The target is Pleckstrin homology domain-containing family J member 1, from Gnathostomata.

Target sequence: MRYNEKELRALSRQPAEMAAELGMRGPKKGSVVKRRLVKLVVNFLFYFRTDEAEPLGALLLERCRVSQEEPSAFSISFLEDPERKYHFECCGQEQCQAWVEALRRARWGSDSLEVMSICGKASSSTGMRSRR

Starting nanobody, numbered sequentially along its chain: QVQLVESGGGLVQAGDSLRLSCAASGRTFSNSYMGWFRQAPGKERERVASIYPSVGLIDYADSVKGRFTISRDNAKRTLYLQMNTLKPEDTAVYYCAARAQYSPAYWGQGTQVTVSS

Here is the predicted structure of the unmutated complex.
């Protein structure tokens, strides 16, 4: 875990496939939408306070579902923990569609119909803990 | 534009070791994010180990920590999985995977590992 934090911070500085300021809300009851810099690097989605270089946390895009909830909003949920759902708000429909497509492509298995198109693999992932 | 070929599988007894190799061809090996996955009969494919070589990030599934080691040799364009202290539950087809920027993952055809008790 500790060695992963240092290496994950280094990964968050690599060139992003996609990055934008988005509204973001975590899964905790009572959480509110906040502005975050959101950065896709390979199969990790990093999020930052807009005025800080260090990430607040990261989502490993493994065994997850990316859903467009509204024309300009999408969510990421995890098959092992359906209550672990993150909500994102874009500035328009085109941006939202671009994010949904990029996130779905970034998941392990997005190129296979029977295994990867659903993000439905039960794996023994160690997971990274997010901090706020 | 990446081809991956696994080798090194076979039939072994519990407690034995095996080393899997994944030979990669194509232009993005050193910058590709890579991993080993396995699929047992009747189960979904699961991640075993992954490596993000640009930053040295390595991650293992809990079930293999301390027993398996992922590594790579850029000169030979080869990804390795050293599997020690093999158990019958490690029996699966093992797949090498690599992902280049802006594209889906590329997969090898798999190599069978069978561990008898």
């Amino acid at each position: 875990m500790r060695y992963n934090e240092k290496e994950l911070r280094a990964l968050s500085r690599q060139p992003a496939e996609m990055a934008a300021e988005l509204g973001m809300r975590g899964p905790k009851k009572g959480s509110v939408v906040k502005r975050r810099l959101v950065k896709l690097v390979v199969n990790f989605l990093f999020y930052f306070r807009t005025d800080e270089a260090e990430p607040l946390g990261a989502l490993l895009l493994e065994r997850c579902r990316v859903s467009q909830e509204e024309p300009s909003a999408f969510s990421i949920s995890f098959l092992e923990d359906p209550e672990r759902k993150y909500h994102f708000e874009c500035c328009g429909q085109e941006q939202c569609q671009a994010w949904v497509e990029a996130l779905r492509r970034a998941r392990w298995g997005s190129d296979s119909l029977e295994v990867m198109s659903i993000c439905g693999k039960a794996s023994s992932s160690t997971g990274m803990r997010s901090r706020r | 534009q990446v081809q991956l070929v696994e080798s090194g599988g076979g039939l072994v007894q519990a407690g034995d070791s095996l080393r899997l190799s994944c030979a990669a061809s194509g232009r993005t090996f050193s910058n590709s994010y890579m991993g080993w996955f396995r699929q047992a009969p009747g189960k979904e494919r699961e991640r075993v180990a992954s490596i993000y070589p640009s930053v040295g990030l390595i991650d293992y599934a809990d079930s293999v920590k301390g027993r398996f080691t992922i590594s790579r040799d850029n000169a030979k364009r080869t990804l390795y999985l050293q599997m020690n202290t093999l158990k019958p539950e490690d029996t699966a087809v093992y797949y090498c995977a690599a992902r280049a920027q802006y594209s889906p993952a590329y997969w090898g055809q798999g190599t069978q590992v069978t561990v008898s008790s």

All structures and outcomes below are computed, with each effect resting on a prediction of the interface and not on a measurement.

## Candidate 1: positions 57 and 101

The binder bearing methionine in place of Leu57 and arginine in place of Gln101 is predicted to engage the target more tightly than the starting design does. In CDR2, Leu57 lies against target Asn4, Glu7 and Phe44. The longer, more flexible methionine keeps Glu7 and Phe44 and trades Asn4 for Tyr3 and Leu8, a more hydrophobic set of partners. In CDR3, Gln101 only grazes target Ala16, whereas arginine rests against Glu17. The pose also shifts, and binder Arg47 stops packing against target Glu62. The gain cannot be assigned to either substitution, and both enter the baseline, the best design so far.

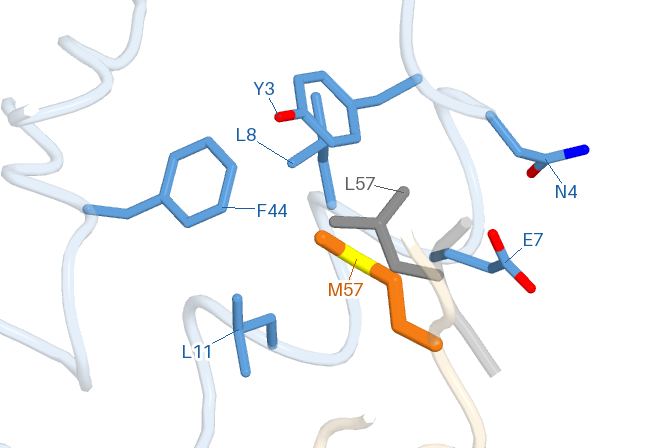
Methionine in place of Leu57 near target Tyr3, Glu7, Leu8 and Phe44, with the old side chain gray, the new one orange and target residues blue. In every panel, a dashed line is a polar contact in that particular model; the discussion ignores those that don't recur across predictions.

## Candidate 2: position 56

Glutamate in place of Gly56 renders the binder less potent at binding the target, as modelled. This CDR2 glycine has no steady target contact, and glutamate merely brushes target Glu7. Glycine permits backbone conformations that other residues disfavor, so the loop may depend on that freedom. The baseline keeps Gly56.

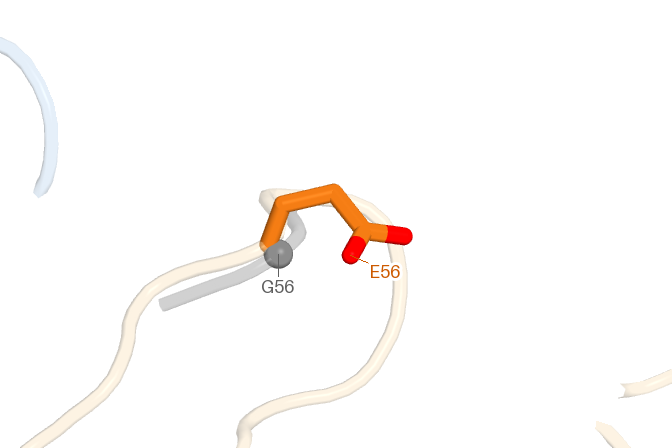
Glutamate in place of Gly56, with no target residue near enough to be drawn.

## Candidate 3: position 29

The mutant with serine in place of Phe29 looks like an improvement in predicted binding. Neither side chain at this CDR1 position touches the target consistently, so local contacts do not explain the result. A new contact between binder Trp107 and target Trp108 suggests an indirect effect. Ser29 is carried forward.

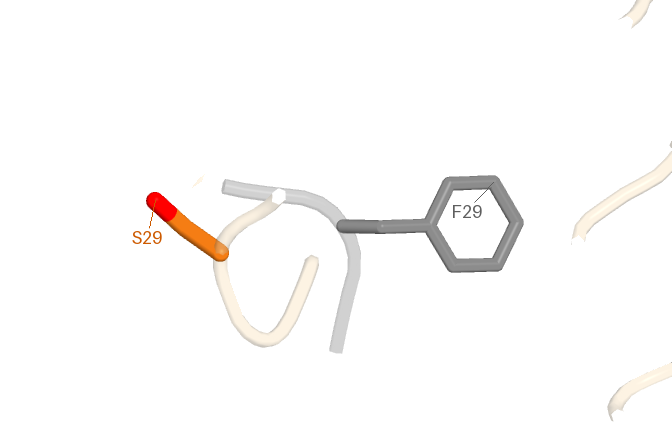
Serine in place of Phe29, with no target residue within drawing range.

## Candidate 4: positions 55 and 102

The effect of lysine in place of Val55 and tryptophan in place of Tyr102 on predicted binding, judged against the baseline, is a large reduction. Val55, in CDR2, sits against target Ala10, Leu11 and Gln14. Tyr102, in CDR3, lies against target Glu17 and shares a backbone hydrogen bond with it. The variant yields no reliable pose. A long, charged side chain at a largely nonpolar patch and a larger ring beside Glu17 are both plausible causes, and neither substitution is kept.

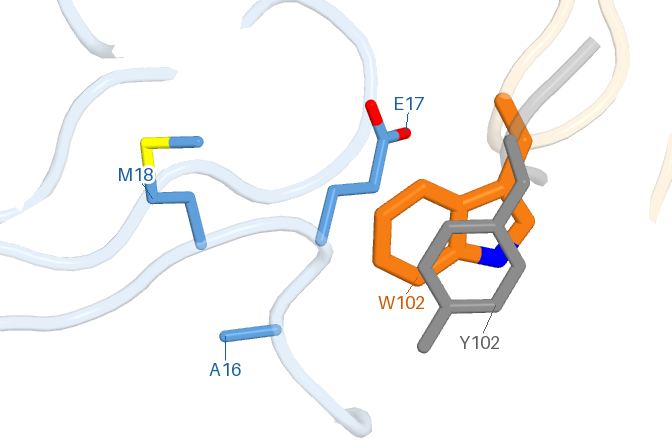
Tryptophan in place of Tyr102, near target Ala16, Glu17 and Met18.

## Candidate 5: positions 55 and 99

For the variant with phenylalanine in place of Val55 and threonine in place of Arg99, the predicted affinity declines sharply. In the baseline, Arg99 of CDR3 forms a salt bridge with target Glu17 and leans on Trp108, despite the like charge of nearby target Arg105. Threonine has neither the charge nor the reach of arginine, while phenylalanine may crowd the site beside target Leu11. The complex cannot be modelled with confidence and the two effects cannot be separated. The baseline stands.

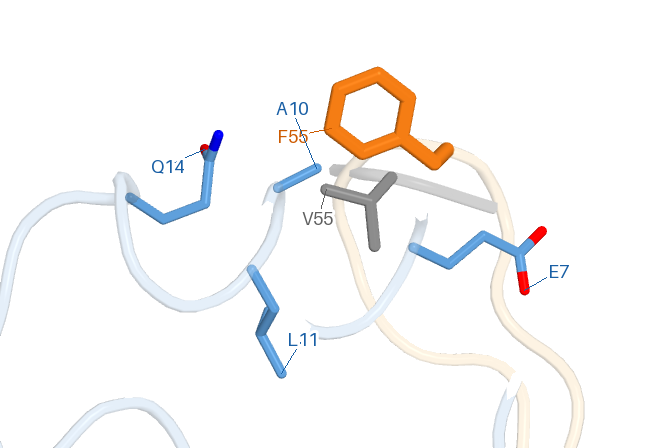
Phenylalanine in place of Val55, laid onto the baseline pose near target Ala10, Leu11 and Gln14.

## Candidate 6: positions 55 and 59

The binder bearing glutamine in place of Val55 and valine in place of Asp59 is expected to engage the target less tightly than the baseline does. Gln55 retains target Leu11 but loses Ala10 and Gln14. Also in CDR2, Asp59 donates or accepts a hydrogen bond at target Tyr3; valine packs against Met1 and Tyr3 but gives up that bond. Elsewhere, binder Tyr33 gains a hydrogen bond to target Trp108, and binder Arg99 reaches target Ala106 and the Arg105 backbone. The local losses apparently outweigh these gains, though either substitution could be responsible. Both are dropped.

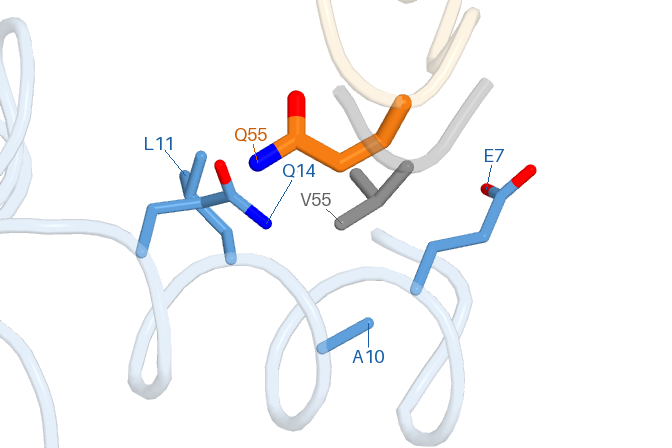
Glutamine in place of Val55, with target Glu7, Ala10, Leu11 and Gln14.

## Candidate 7: position 55

Tyrosine in place of Val55 renders the binder far less potent in the prediction. The ring still meets target Leu11 and Gln14, but not Ala10. Its neighbors suffer too, as binder Ser54 leaves target Gln14 and binder Met57 leaves target Leu8. New contacts from binder Tyr33 to target Asn43 and from binder Tyr52 to target Tyr3 do not compensate. Every replacement for Val55 so far is larger, which suggests that CDR2 seats best with a compact side chain here. Valine stays.

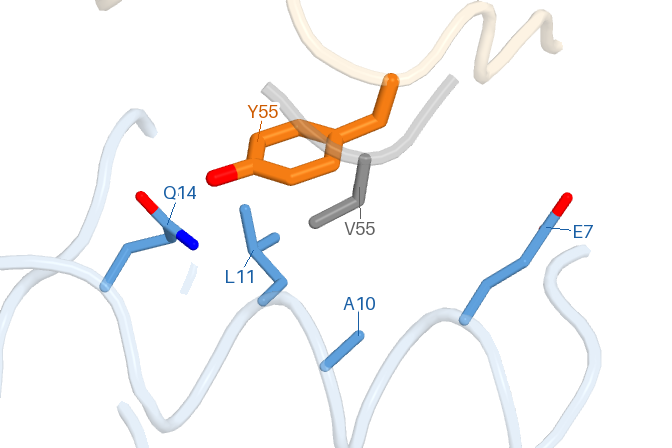
Tyrosine in place of Val55, beside target Ala10, Leu11 and Gln14.

## Candidate 8: positions 99 and 101

The mutant with valine in place of Arg99 and tryptophan in place of Arg101 looks like a large step backward in predicted binding. In the current baseline, Arg101 rests on target Pro15 and Arg99 pairs with target Glu17. The variant removes both positive charges from this part of CDR3 and has no dependable pose. Loss of the salt bridge is a likely contributor, but the bulky tryptophan cannot be excluded. Both arginines are retained.

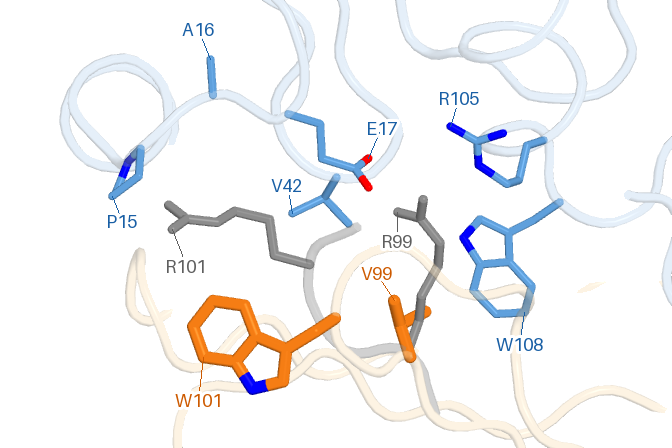
Valine in place of Arg99 and tryptophan in place of Arg101, laid onto the baseline pose near target Pro15, Glu17, Val42 and Trp108.

## Candidate 9: position 32

The effect of glutamine in place of Ser32 on computed binding is about neutral. The CDR1 serine only skims target Val42, whereas the longer glutamine packs against it, and binder Arg99 gains contact with target Ala106. The added contact brings no clear benefit, and the baseline keeps serine.

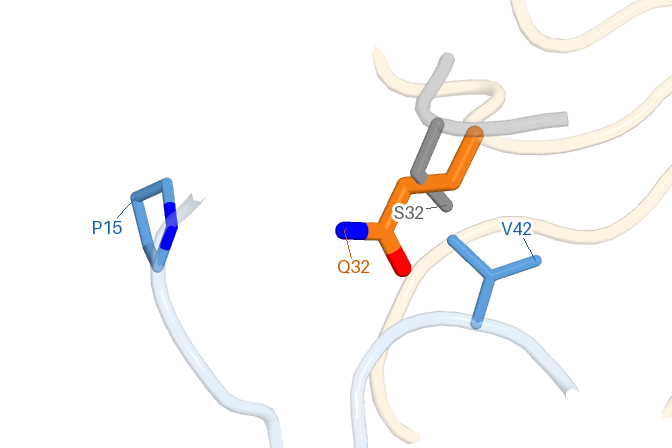
Glutamine in place of Ser32, near target Pro15 and Val42.

## Candidate 10: position 52

For the variant with glycine in place of Tyr52, the modelled affinity falls steeply. This CDR2 tyrosine lies across target Val42, Asn43 and Phe44 and hydrogen bonds to Asn43. Glycine removes both the aromatic surface and the hydroxyl, and no trustworthy pose emerges. Tyr52 appears to be an anchor, and it remains in the baseline.

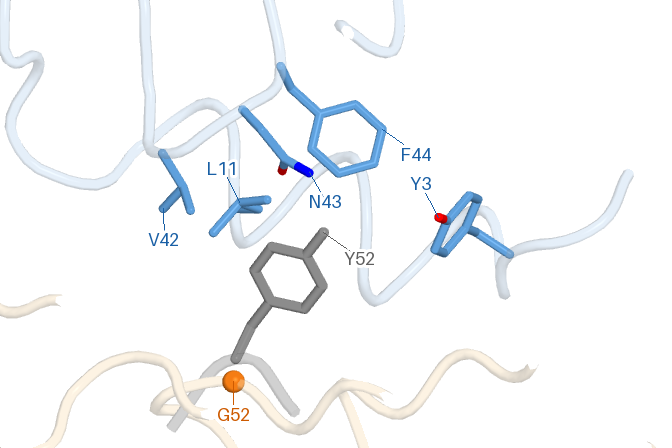
Glycine in place of Tyr52, laid onto the baseline pose by target Val42, Asn43 and Phe44.

## Candidate 11: position 101

The binder bearing isoleucine in place of Arg101 is predicted to engage the target about as tightly as the baseline does. Both side chains rest on target Pro15, and binder Tyr102 adds a hydrogen bond to the backbone of target Ala16. The positive charge at position 101 therefore seems dispensable. With no clear gain, the baseline is unchanged.

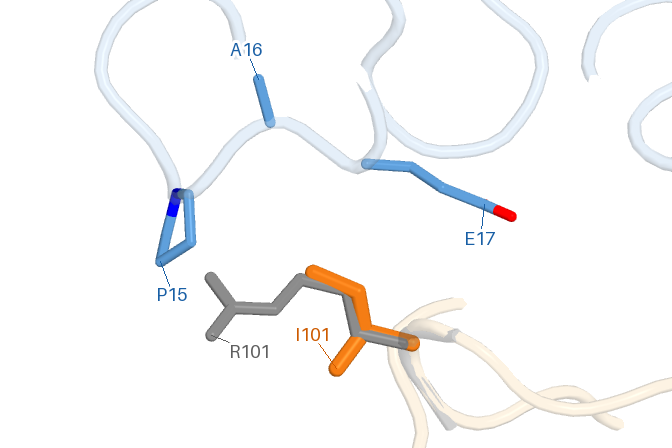
Isoleucine in place of Arg101, with target Pro15, Ala16 and Glu17.

## Candidate 12: position 56

Proline in place of Gly56 renders the binder much less potent, according to the prediction. Both residues have only marginal contact with target Glu7. Binder Ser54 loses target Gln14, while in CDR3, Arg99 gains target Ala106 and Pro104 gains target Arg105. Proline restricts the backbone severely, so this loss and the smaller one with glutamate both fit a loop that relies on the flexibility of glycine. Gly56 is kept.

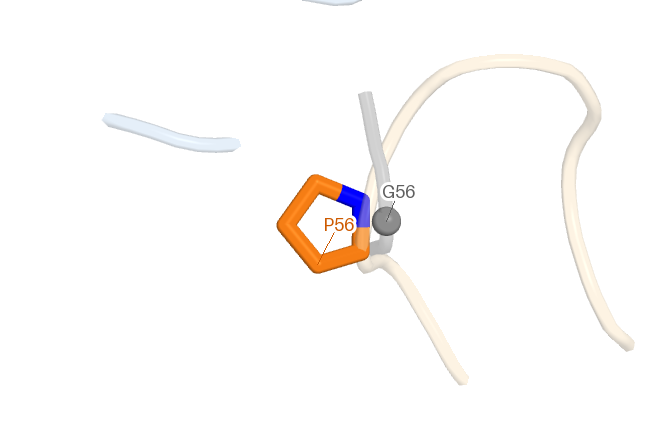
Proline in place of Gly56, with no target residue close enough to appear.

## Candidate 13: positions 52 and 57

The mutant with lysine in place of Tyr52 and leucine in place of Met57 looks like a major setback for predicted binding. Lysine puts a flexible, charged chain where the ring covers target Val42, Asn43 and Phe44, and leucine reverses the change that reached target Tyr3 and Leu8. The pose is too uncertain to assign new contacts. The starting design accommodates Leu57 and Candidate 10 shows sensitivity at Tyr52, so lysine is the likelier cause, although it is not tested alone. Neither substitution is adopted.

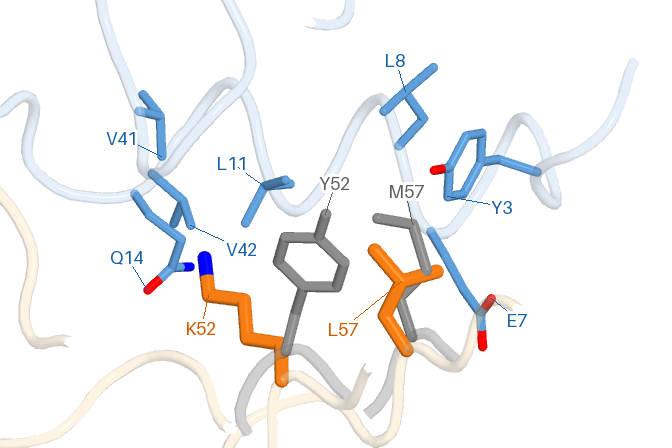
Lysine in place of Tyr52 and leucine in place of Met57, laid onto the baseline pose near target Tyr3, Leu8, Leu11 and Val42.

## Candidate 14: position 102

The effect of arginine in place of Tyr102 on expected binding is a large reduction. Arginine might seem a natural partner for target Glu17, yet the variant has no credible pose. Tyrosine may supply a shape that both packs against Glu17 and positions the backbone hydrogen bond, which would also fit the result for the variant containing tryptophan here. The baseline retains Tyr102.

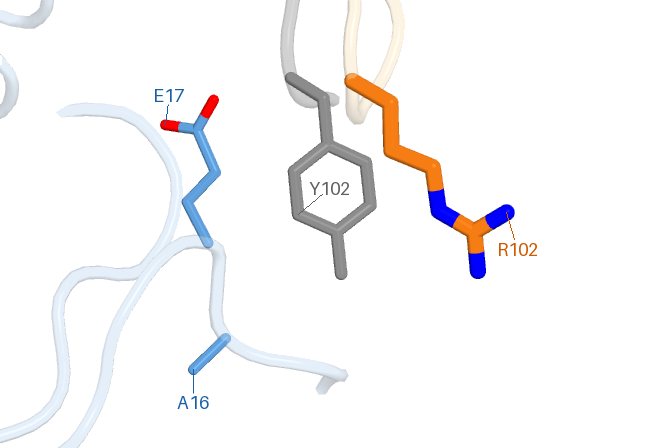
Arginine in place of Tyr102, laid onto the baseline pose beside target Ala16 and Glu17.

## Candidate 15: position 33

For the variant with isoleucine in place of Tyr33, the predicted affinity improves greatly. Both side chains at this CDR1 position contact target Val42 and Trp108, so the visible differences lie around them. Binder Ser50 gains a hydrogen bond to target Trp108, and binder Arg99 gains one to the backbone of target Arg105 along with packing against Ala106. Binder Trp107 loses its contact with target Trp108. The smaller hydrophobic side chain plausibly preserves the nonpolar contact while letting its neighbors settle closer. Ile33 joins the baseline.

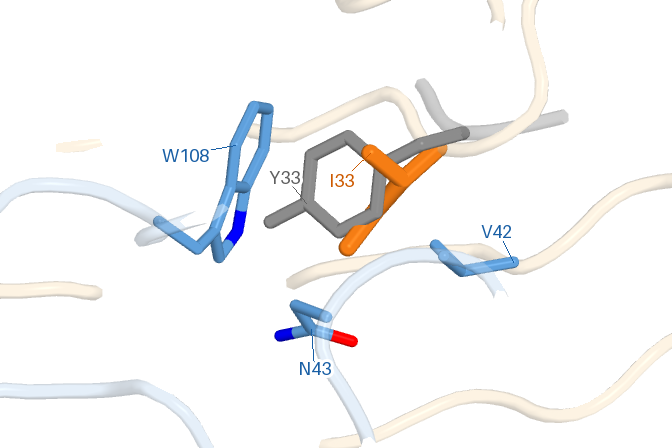
Isoleucine in place of Tyr33, with target Val42, Asn43 and Trp108.

## Candidate 16: position 99

The binder bearing valine in place of Arg99 is computed to engage the target far less tightly than the baseline does. Arg99 now forms the salt bridge with target Glu17, hydrogen bonds to the backbones of target Val42 and Arg105, and packs against Ala106. The valine side chain can make none of these polar interactions, and the complex has no well-defined pose. Unlike Candidate 8, this variant isolates the substitution and shows that it suffices for a large predicted loss. Arg99 stays.

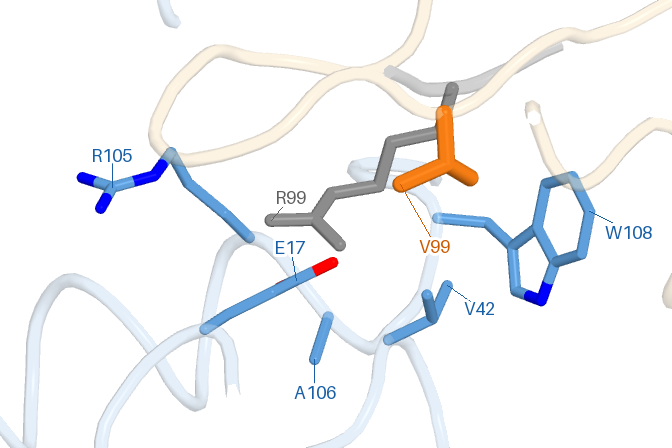
Valine in place of Arg99, near target Glu17, Val42, Arg105, Ala106 and Trp108.

## Candidate 17: position 99

Serine in place of Arg99 renders the binder far less potent, as computed. Serine touches target Trp108 but loses the salt bridge and the backbone hydrogen bonds, and the pose shifts. Binder Ser32 leaves target Val42, binder Pro104 leaves target Arg105, and binder Tyr102 loses its backbone hydrogen bond with target Glu17. Together with the threonine and valine variants, this suggests that the length and charged tip of arginine hold the surrounding interface in register. The baseline is retained.

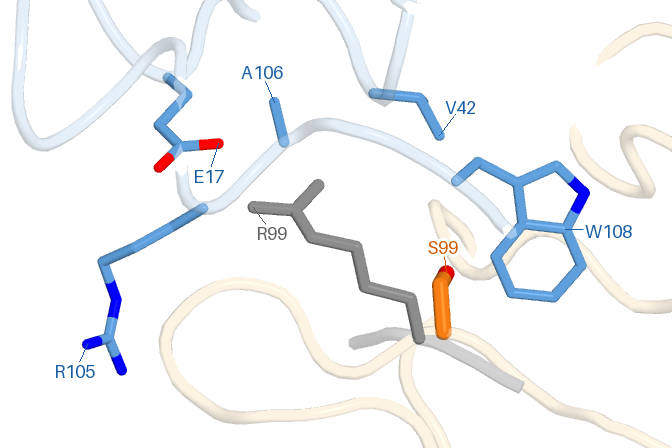
Serine in place of Arg99, with target Glu17, Val42, Arg105, Ala106 and Trp108.

## Candidate 18: positions 101 and 103

The mutant with proline in place of Arg101 and arginine in place of Ser103 looks about even with the baseline in predicted binding. Arg101 rests against target Glu17 in this baseline, and proline does the same. At CDR3 position 103, both serine and arginine only graze target Glu17 and Arg105. Binder Tyr52 adds a contact with target Tyr3. Both positions appear permissive, although opposing effects could cancel, and neither substitution is carried forward.

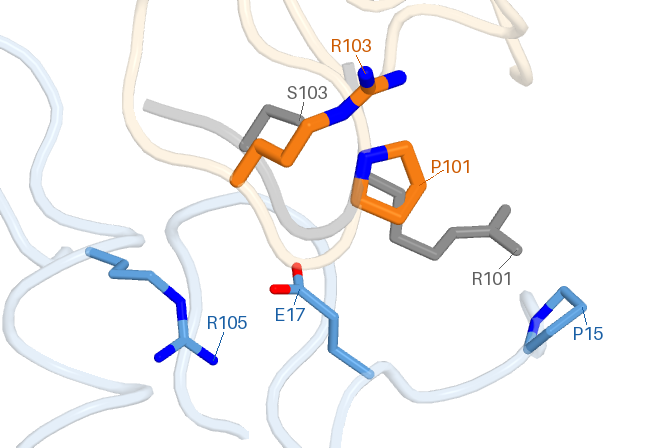
Proline in place of Arg101 and arginine in place of Ser103, near target Pro15, Glu17 and Arg105.

## Final design and target preferences

The best design overall is Candidate 15, which carries Ser29, Ile33, Met57 and Arg101. Its interface is modelled with confidence, and it is predicted to bind far better than the starting design.

Final sequence: QVQLVESGGGLVQAGDSLRLSCAASGRTSSNSIMGWFRQAPGKERERVASIYPSVGMIDYADSVKGRFTISRDNAKRTLYLQMNTLKPEDTAVYYCAARARYSPAYWGQGTQVTVSS

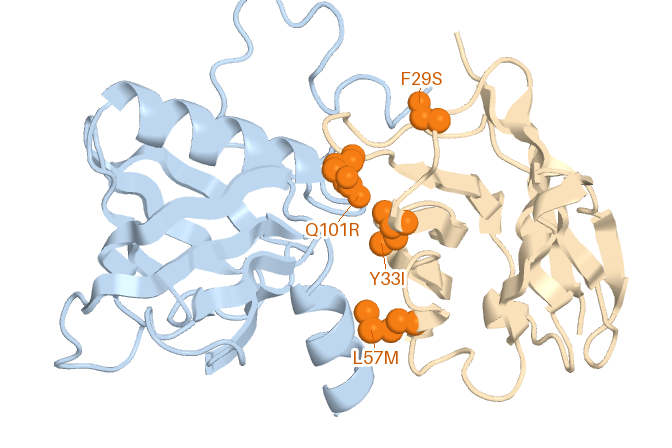
The whole final complex, with the target pale blue, the binder pale orange and the side chains that differ from the start as orange spheres.

The predictions favor a binder anchored by arginine at position 99, which pairs with target Glu17 and reaches the Val42 and Arg105 backbones, and by tyrosines at 52, against target Val42 to Phe44, and 102, against Glu17. Around these, they favor nonpolar side chains of modest size: isoleucine at 33 for target Val42 and Trp108, and valine at 55 for target Ala10, Leu11 and Gln14. Methionine at 57 and aspartate at 59 suit the region around target Tyr3, though neither is tested alone, and serine at 29 appears to help indirectly. In the modelled framework, Phe37 also packs against target Trp108, while Glu44 and Arg47 form salt bridges with target Arg63 and Glu62, respectively; these positions are untested.

Binder positions 32, 101 and probably 103 allow some variation. The predictions disfavor shortening the side chain at 99, replacing either anchoring tyrosine, enlarging position 55 and giving up the glycine at 56.